Target, a thioesterase domain-containing protein from Chloroflexota: MSDQDQDESLNNQNDGFDASLQGAPPFAALLGIYEGISADGVGTARMPIREYHLQDRGYVQGGLIVTLADYSYYLAVKSLLSPGQITVTVELKVNFLAGAREGELTATAKVVSGGRRIFVVEGDVSDDKGVIVARGLSTYLVSETRQ

Starting design, a 94-residue minibinder: NNELEIIYYNVYDPDDPEEGVRVLKQDKKRAERALAKVSNIKGSEELRKKLEEVIKEYEEMIEKAKKGEVSKEEFIELYKKYAKAIVKAIKLTQ

Here is the predicted structure of the unmutated complex.
Amino acid sequence: MSDQDQDESLNNQNDGFDASLQGAPPFAALLGIYEGISADGVGTARMPIREYHLQDRGYVQGGLIVTLADYSYYLAVKSLLSPGQITVTVELKVNFLAGAREGELTATAKVVSGGRRIFVVEGDVSDDKGVIVARGLSTYLVSETRQ
Amino acid sequence: NNELEIIYYNVYDPDDPEEGVRVLKQDKKRAERALAKVSNIKGSEELRKKLEEVIKEYEEMIEKAKKGEVSKEEFIELYKKYAKAIVKAIKLTQ
């Protein structure tokens, strides 16, 4: 591992930092999610609002806002997993606080309580003017994969 | 590395200059909002300075992007600074 090539890879890995979207589920691309930061108990994701996100009254469909939020919660937990660990959502609640019609949505999340097997994550979804569109809390279970 | 190259193409789109400029402007805007949120928090001076540096670097990169002059290496270096600062701001502000 040389300073020219492998040190950069090691720095990304050692910083606990991933923004590549590599391994993201295919629906993230379908929805236009183009950024997913996972680091140090924090998850963020961004999605430009497109016509196909809108319900018949011209607001982003609530289920899509929940999907974006949940992805940010997953990224927050993922940043704390050891190799060979996986996580699944146990409980998720999101309150909608404002409508969203245009611009870009940002979901942010952080782990606020965690042990070996249970993480509690909180976060919000905001528009590009800083208005909080939704706020939520979720619980994740961590387990081992069969290697 | 493949991960770094993926970040470059996912976040900055070199094949669509208008989209690339838009994304850089959104990064800058997010950094500006983060700076505003942390400015009222005691002990945030180092983070504020980092965010100010990141914002200035995005201003310069946006102008390069309008000319088609953004290099992959320059973008990745700036994006790393940006992402680390954003993570710290989120942890600090809840």

The site spans the target's strands, including the stretch from Tyr34 to Ala39 and a face bearing Val42, Thr44 and Thr108. Beside them lie a loop carrying Phe17 and charged residues such as Arg46, Glu104 and Asp128. The binder approaches with its first strand and its first and third helices.

All structures and binding changes here are computed predictions, not experimental observations. Each variant carries substitutions in the binder and is compared with the incumbent, the best design so far.

Q: What does V87A+K91N do to the starting design?

A: It is predicted to impair binding severely, and no reliable pose emerges. Val87 rests against target Ala39 and Val42, while Lys91 forms a salt bridge with target Asp40. Alanine offers less nonpolar surface and asparagine has no charge, so either could be responsible.

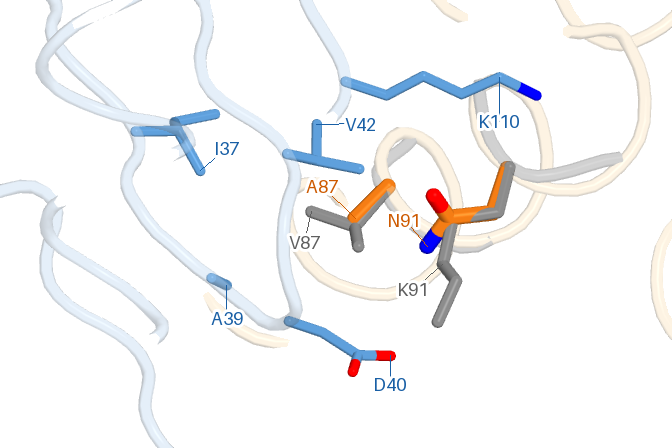
V87A+K91N overlaid on the earlier pose near target Ala39, Asp40 and Val42, with old side chains gray, new ones orange and target residues blue. Dashes in these pictures mark polar contacts in a single prediction; the description keeps to bonds found in a majority of the models.

Q: How does E19K+Q26G fare?

A: Predicted binding is greatly impaired. Glu19 only grazes target Arg50, but Gln26 lies against target Glu104 and hydrogen-bonds to Asp128. The variant cannot be placed with confidence. Glycine removes that side chain and tends to destabilize helices, while lysine may bring a like charge near the arginine.

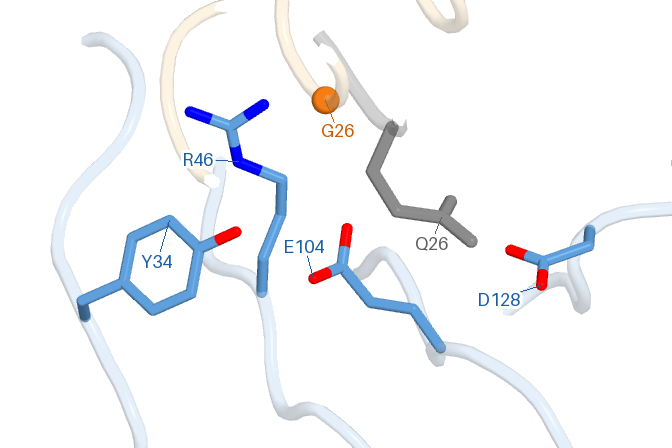
Q26G beside target Tyr34, Arg46, Glu104 and Asp128.

Q: What about F75W+Y79H, in the third helix?

A: This pair is predicted to improve binding and becomes the incumbent. Neither phenylalanine nor tryptophan at 75 touches the target steadily, and His79 merely brushes target Phe17 and Glu35, giving up tyrosine's hydrogen bond to Glu35.

The gain seems to lie in a shifted pose. Binder Glu5 and Ile7 now make backbone hydrogen bonds with target Ser38 and Gly36, pairing strand with strand, and Glu5 adds a salt bridge to target Lys78. Which substitution allows this is unresolved.

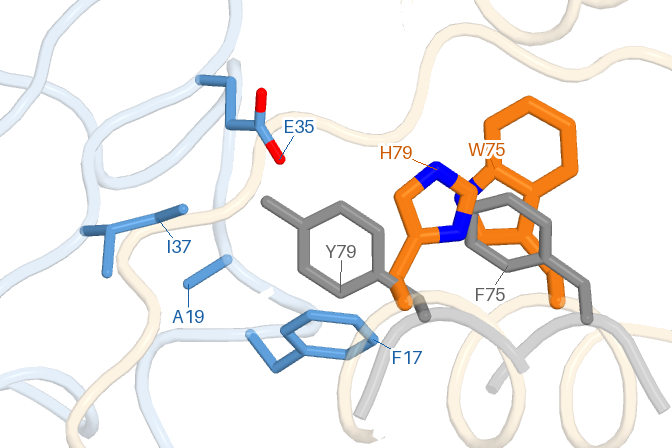
F75W+Y79H near target Phe17, Ala19, Glu35 and Ile37.

Q: What follows from A83V+I90N?

A: The variant is predicted to impair binding sharply, leaving no trustworthy pose. Ala83 sits against target Ile37, and Ile90 covers target Val42 and Thr108. Valine may crowd the former spot, while asparagine would put a polar amide on a largely nonpolar patch.

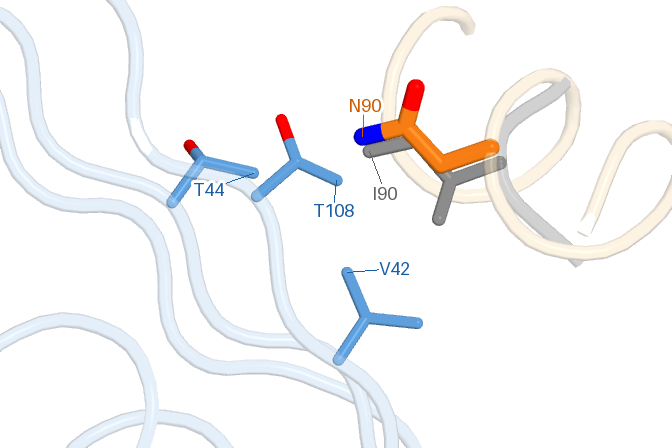
I90N overlaid on the earlier pose, by target Val42, Thr44 and Thr108.

Q: And H79Y+I90F?

A: Again, binding is predicted to be heavily impaired, with no dependable pose. Phenylalanine keeps position 90 hydrophobic, but its ring may not fit where isoleucine meets target Val42 and Thr108. Restoring Tyr79 near target Glu35 could also disturb the shifted arrangement, so Ile90 cannot be singled out.

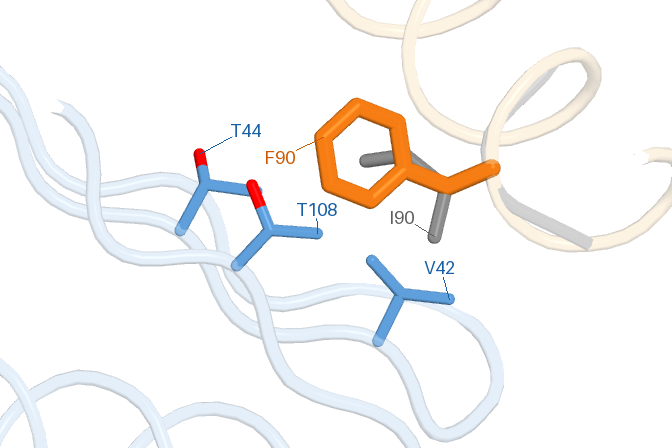
I90F overlaid on the earlier pose, facing target Val42, Thr44 and Thr108.

Q: How does the design respond to R33F+V87K?

A: The prediction is a large impairment of binding. Arg33 hydrogen-bonds to the backbone of target Asp128, which phenylalanine's side chain cannot do. Lysine at 87 would bring a charge to the nonpolar contact with target Ala39 and Val42. Without a credible pose, both explanations remain inferences.

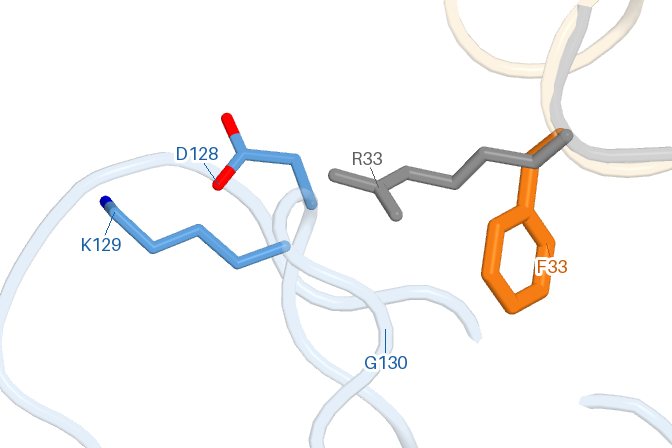
R33F overlaid on the earlier pose, next to target Asp128, Lys129 and Gly130.

Q: What is the effect of N10S+E19R?

A: It is predicted to impair binding. Asn10 hardly meets the target, whereas Ser10 contacts target Phe17 and makes a backbone hydrogen bond with Tyr34. However, Glu19's salt bridge to target Arg50 disappears, with Arg19 lying against target Gly16 instead. Binder Arg22 also loses its bridge to target Glu104. The lost charge pairs plausibly outweigh the new contacts.

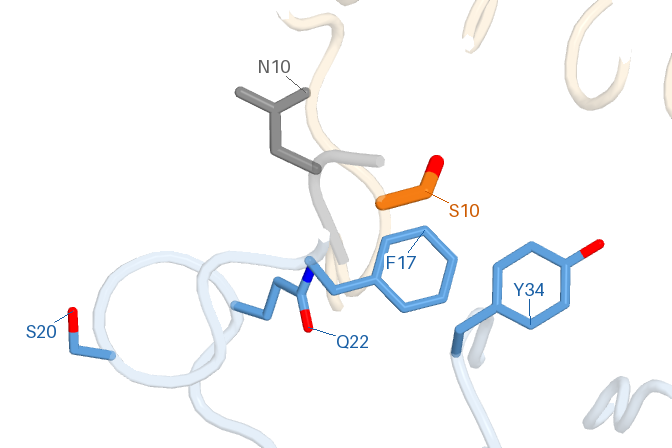
N10S among target Phe17, Ser20, Gln22 and Tyr34.

Q: Where does E3R+A83F lead?

A: To a steep impairment of predicted binding. Position 3 only skims the target with either side chain. Phe83 keeps alanine's contact with target Ile37 and reaches Ala39, but the pose moves and binder Lys91 loses its salt bridge to target Asp40. The bulky ring may be pushing the helix out of place.

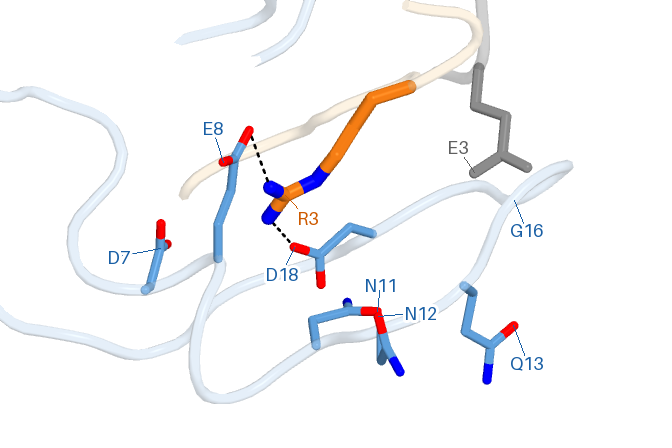
E3R with target Asp7, Glu8, Asn11, Gly16 and Asp18.

Q: What happens with I76V+Q94D?

A: Predicted binding is essentially unchanged, and the incumbent stays. The shorter Val76 loses contact with target Phe17, but binder Lys72 picks up that ring, and binder Arg30 gains a hydrogen bond to target Thr44. Asp94, like the glutamine before it, scarcely touches target Lys110 and Glu122. Losses and gains may simply cancel.

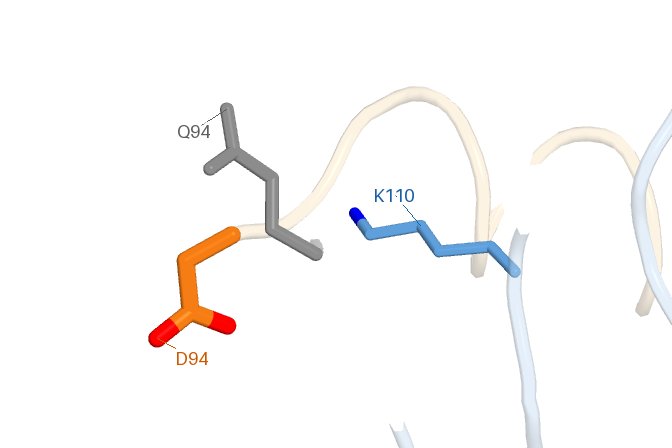
Q94D near target Lys110.

Q: What does R22K+Y82F do?

A: Though chemically conservative, it is predicted to impair binding drastically and yields no convincing pose. Arg22 lies against target Pro48 and forms a salt bridge with Glu104. Tyr82 hydrogen-bonds to target Arg46. Lysine keeps the charge but changes its reach and geometry, and phenylalanine lacks the hydroxyl. Either detail could matter.

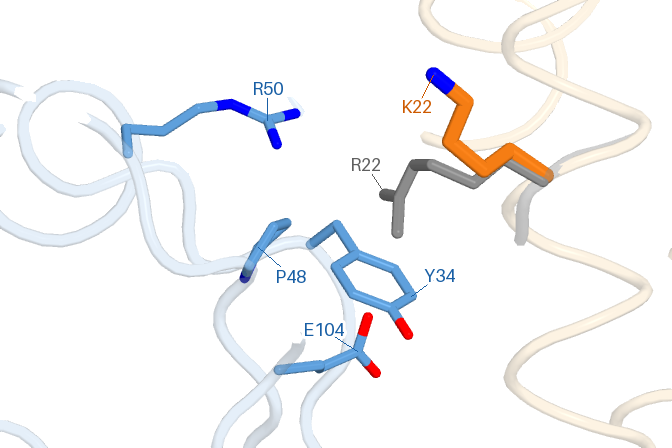
R22K overlaid on the earlier pose, with target Tyr34, Pro48, Arg50 and Glu104.

Q: How about Y9E+D27S?

A: Binding is predicted to be badly impaired, and the pose becomes uncertain. Tyr9 pairs its backbone with target Tyr34 and rests on Glu35, where a glutamate could be repelled. Serine at 27 cannot keep aspartate's salt bridge with target Arg46, although it would remove a like charge near Glu35.

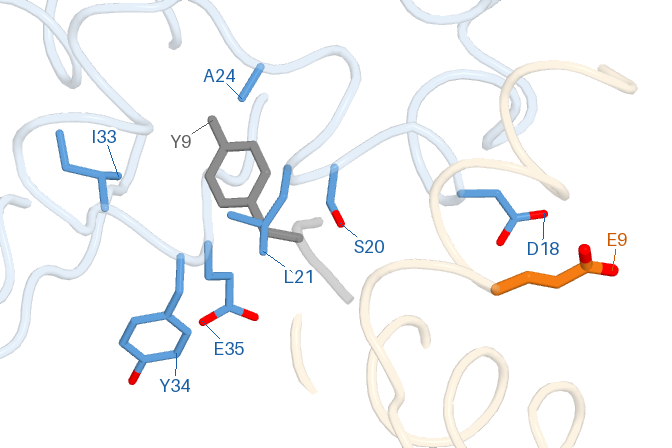
Y9E overlaid on the earlier pose, near target Ser20, Tyr34 and Glu35.

Q: What comes of R30Q+R33L, in the first helix?

A: Together they are predicted to improve binding, and both are carried forward. Arg30 hydrogen-bonded to target Thr108 but sat close to the positively charged Arg46. Neutral Gln30 bonds to target Thr106 instead, probably relieving repulsion. Leu33 gives up the hydrogen bond to the backbone of target Asp128 while staying against Gly130.

The pose shifts, bringing binder Lys29 onto target Asp128. Neither substitution can take sole credit, but Arg33 is evidently dispensable in this setting.

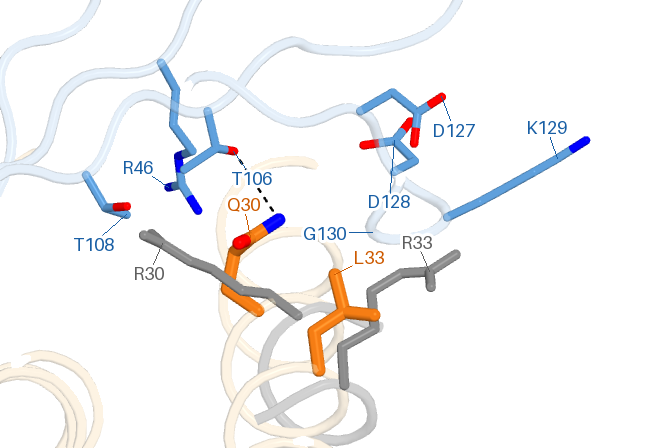
R30Q+R33L beside target Arg46, Thr106, Thr108, Asp128 and Gly130.

Q: What does N2D+N10F change?

A: It is predicted to improve binding, making this the new incumbent. Position 2 has no lasting target contact before or after. Asn10 has none in the preceding design either, but Phe10 forms a backbone hydrogen bond with target Ala19. Elsewhere, binder Pro14 meets target Asn14, and binder His79 hydrogen-bonds to target Glu35. Since the new bond at 10 uses the backbone, any benefit from the ring may be indirect, perhaps through loop shape.

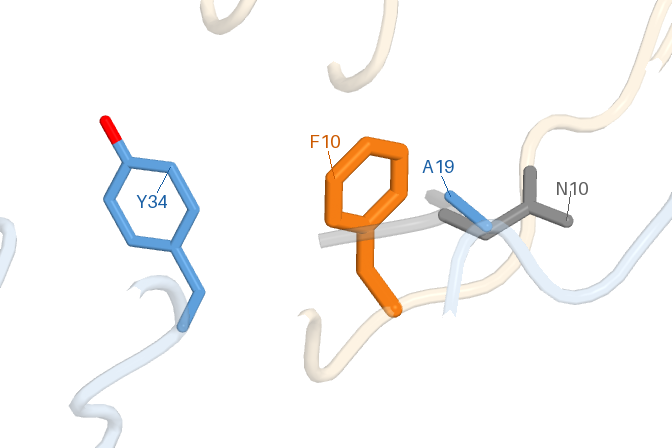
N10F near target Ala19 and Tyr34, with the old binder overlaid on the new pose.

Q: How does D13Q+Q26F compare?

A: It is predicted to impair binding substantially. Position 13 loses only fleeting contact with target Asn14 and Gly16. Phe26 lies against target Arg46 and Glu104 but cannot make glutamine's hydrogen bond to Asp128. The binder shifts, and its Glu5 and Ile7 lose their strand pairing, along with the salt bridge to target Lys78. A misfit in the helix may thus be felt across the interface.

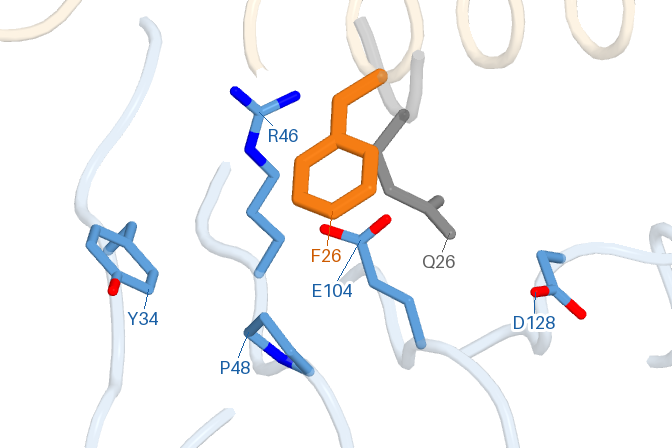
Q26F with target Tyr34, Arg46, Glu104 and Asp128.

Q: And Y9L+K72E?

A: The model predicts impaired binding. Tyr9 contacted target Ala24 and Tyr34 and paired with the latter's backbone, whereas Leu9 touches only target Glu35. Lys72 lay on target Phe17 and hydrogen-bonded to the backbone of Asp18, but Glu72 bonds to target Asn14. The shifted pose makes new contacts, including a salt bridge from binder Lys29 to target Asp128, which apparently do not compensate.

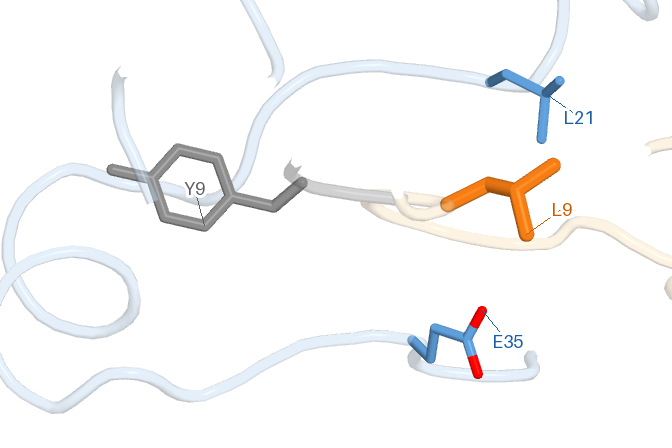
Y9L by target Leu21 and Glu35, with the old binder overlaid on the new pose.

Q: What is the result of D15L+V87T?

A: Binding is predicted to be impaired. Leu15 loses aspartate's faint contact with target Asn14, and neighboring binder Pro14 also leaves that residue. Thr87 still meets target Ala39 and Val42, as valine did. The contacts explain little here, though a loosened loop or a hydroxyl on a nonpolar patch could each carry a cost.

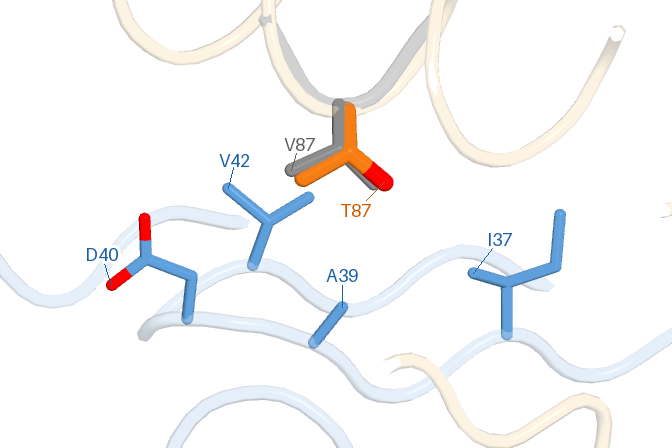
V87T against target Ile37, Ala39, Asp40 and Val42.

Q: What does E5T+E19D do?

A: These shorter side chains are predicted to impair binding. Glu5 hydrogen-bonded to target Gln22, paired with the backbone of Ser38 and bridged to Lys78. Thr5 only grazes target Ile37 and Ser38, in a shifted pose. Asp19 keeps its negative charge yet loses the salt bridge to target Arg50, suggesting that reach matters too.

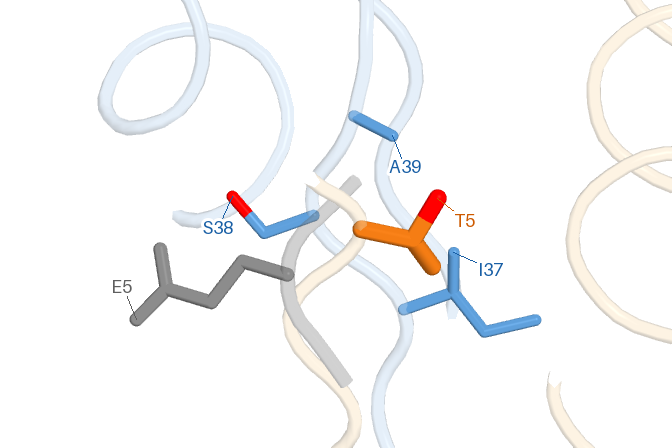
E5T near target Ile37, Ser38 and Ala39, with the old binder overlaid on the new pose.

The best design overall combines F75W+Y79H, R30Q+R33L and N2D+N10F. It has a confidently modelled interface and is predicted to bind far better than the starting design.

Its sequence: NDELEIIYYFVYDPDDPEEGVRVLKQDKKQAELALAKVSNIKGSEELRKKLEEVIKEYEEMIEKAKKGEVSKEEWIELHKKYAKAIVKAIKLTQ

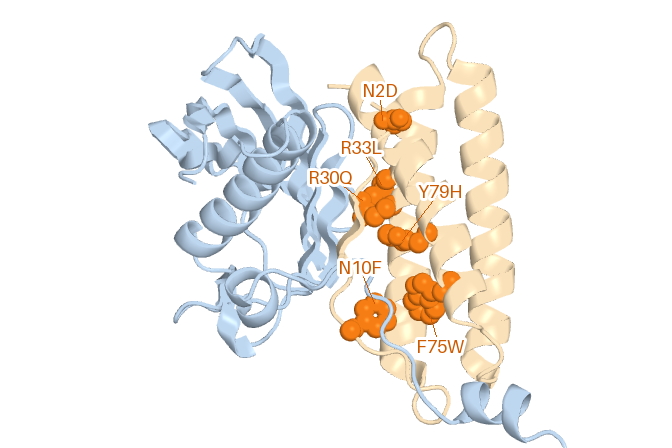
The final complex, with the target pale blue, the binder pale orange and side chains that differ from the start as orange spheres.

What does this target want from a binder? Because substitutions came in pairs, individual preferences are inferred. The predictions favor a first strand and adjoining loop that pair their backbone with target Ser38, Gly36, Tyr34, Ala19 and Phe17. Binder Glu5 supplies a long acidic side chain for target Lys78, with aromatic residues at 9 and 10.

In the first helix, they favor well-matched polar groups: Glu19 for target Arg50, Arg22 for Glu104, Gln26 for Asp128 and Asp27 for Arg46. Neutral Gln30 suits target Thr106, alongside binder Leu33.

In the third helix, they favor binder Lys72 and Trp75 against target Phe17, His79 at Glu35 and the hydroxyl of Tyr82 at Arg46. Small Ala83 and aliphatic Val87 and Ile90 cover the patch around target Ile37, Ala39 and Val42, with binder Lys91 bridging to Asp40.

The changes to avoid, according to the predictions, are added bulk at 83, polar or differently sized residues at 87 and 90, glycine or a ring at 26, a positive charge at 19, shorter side chains at 5 and 19, and anything that pulls the paired strands apart.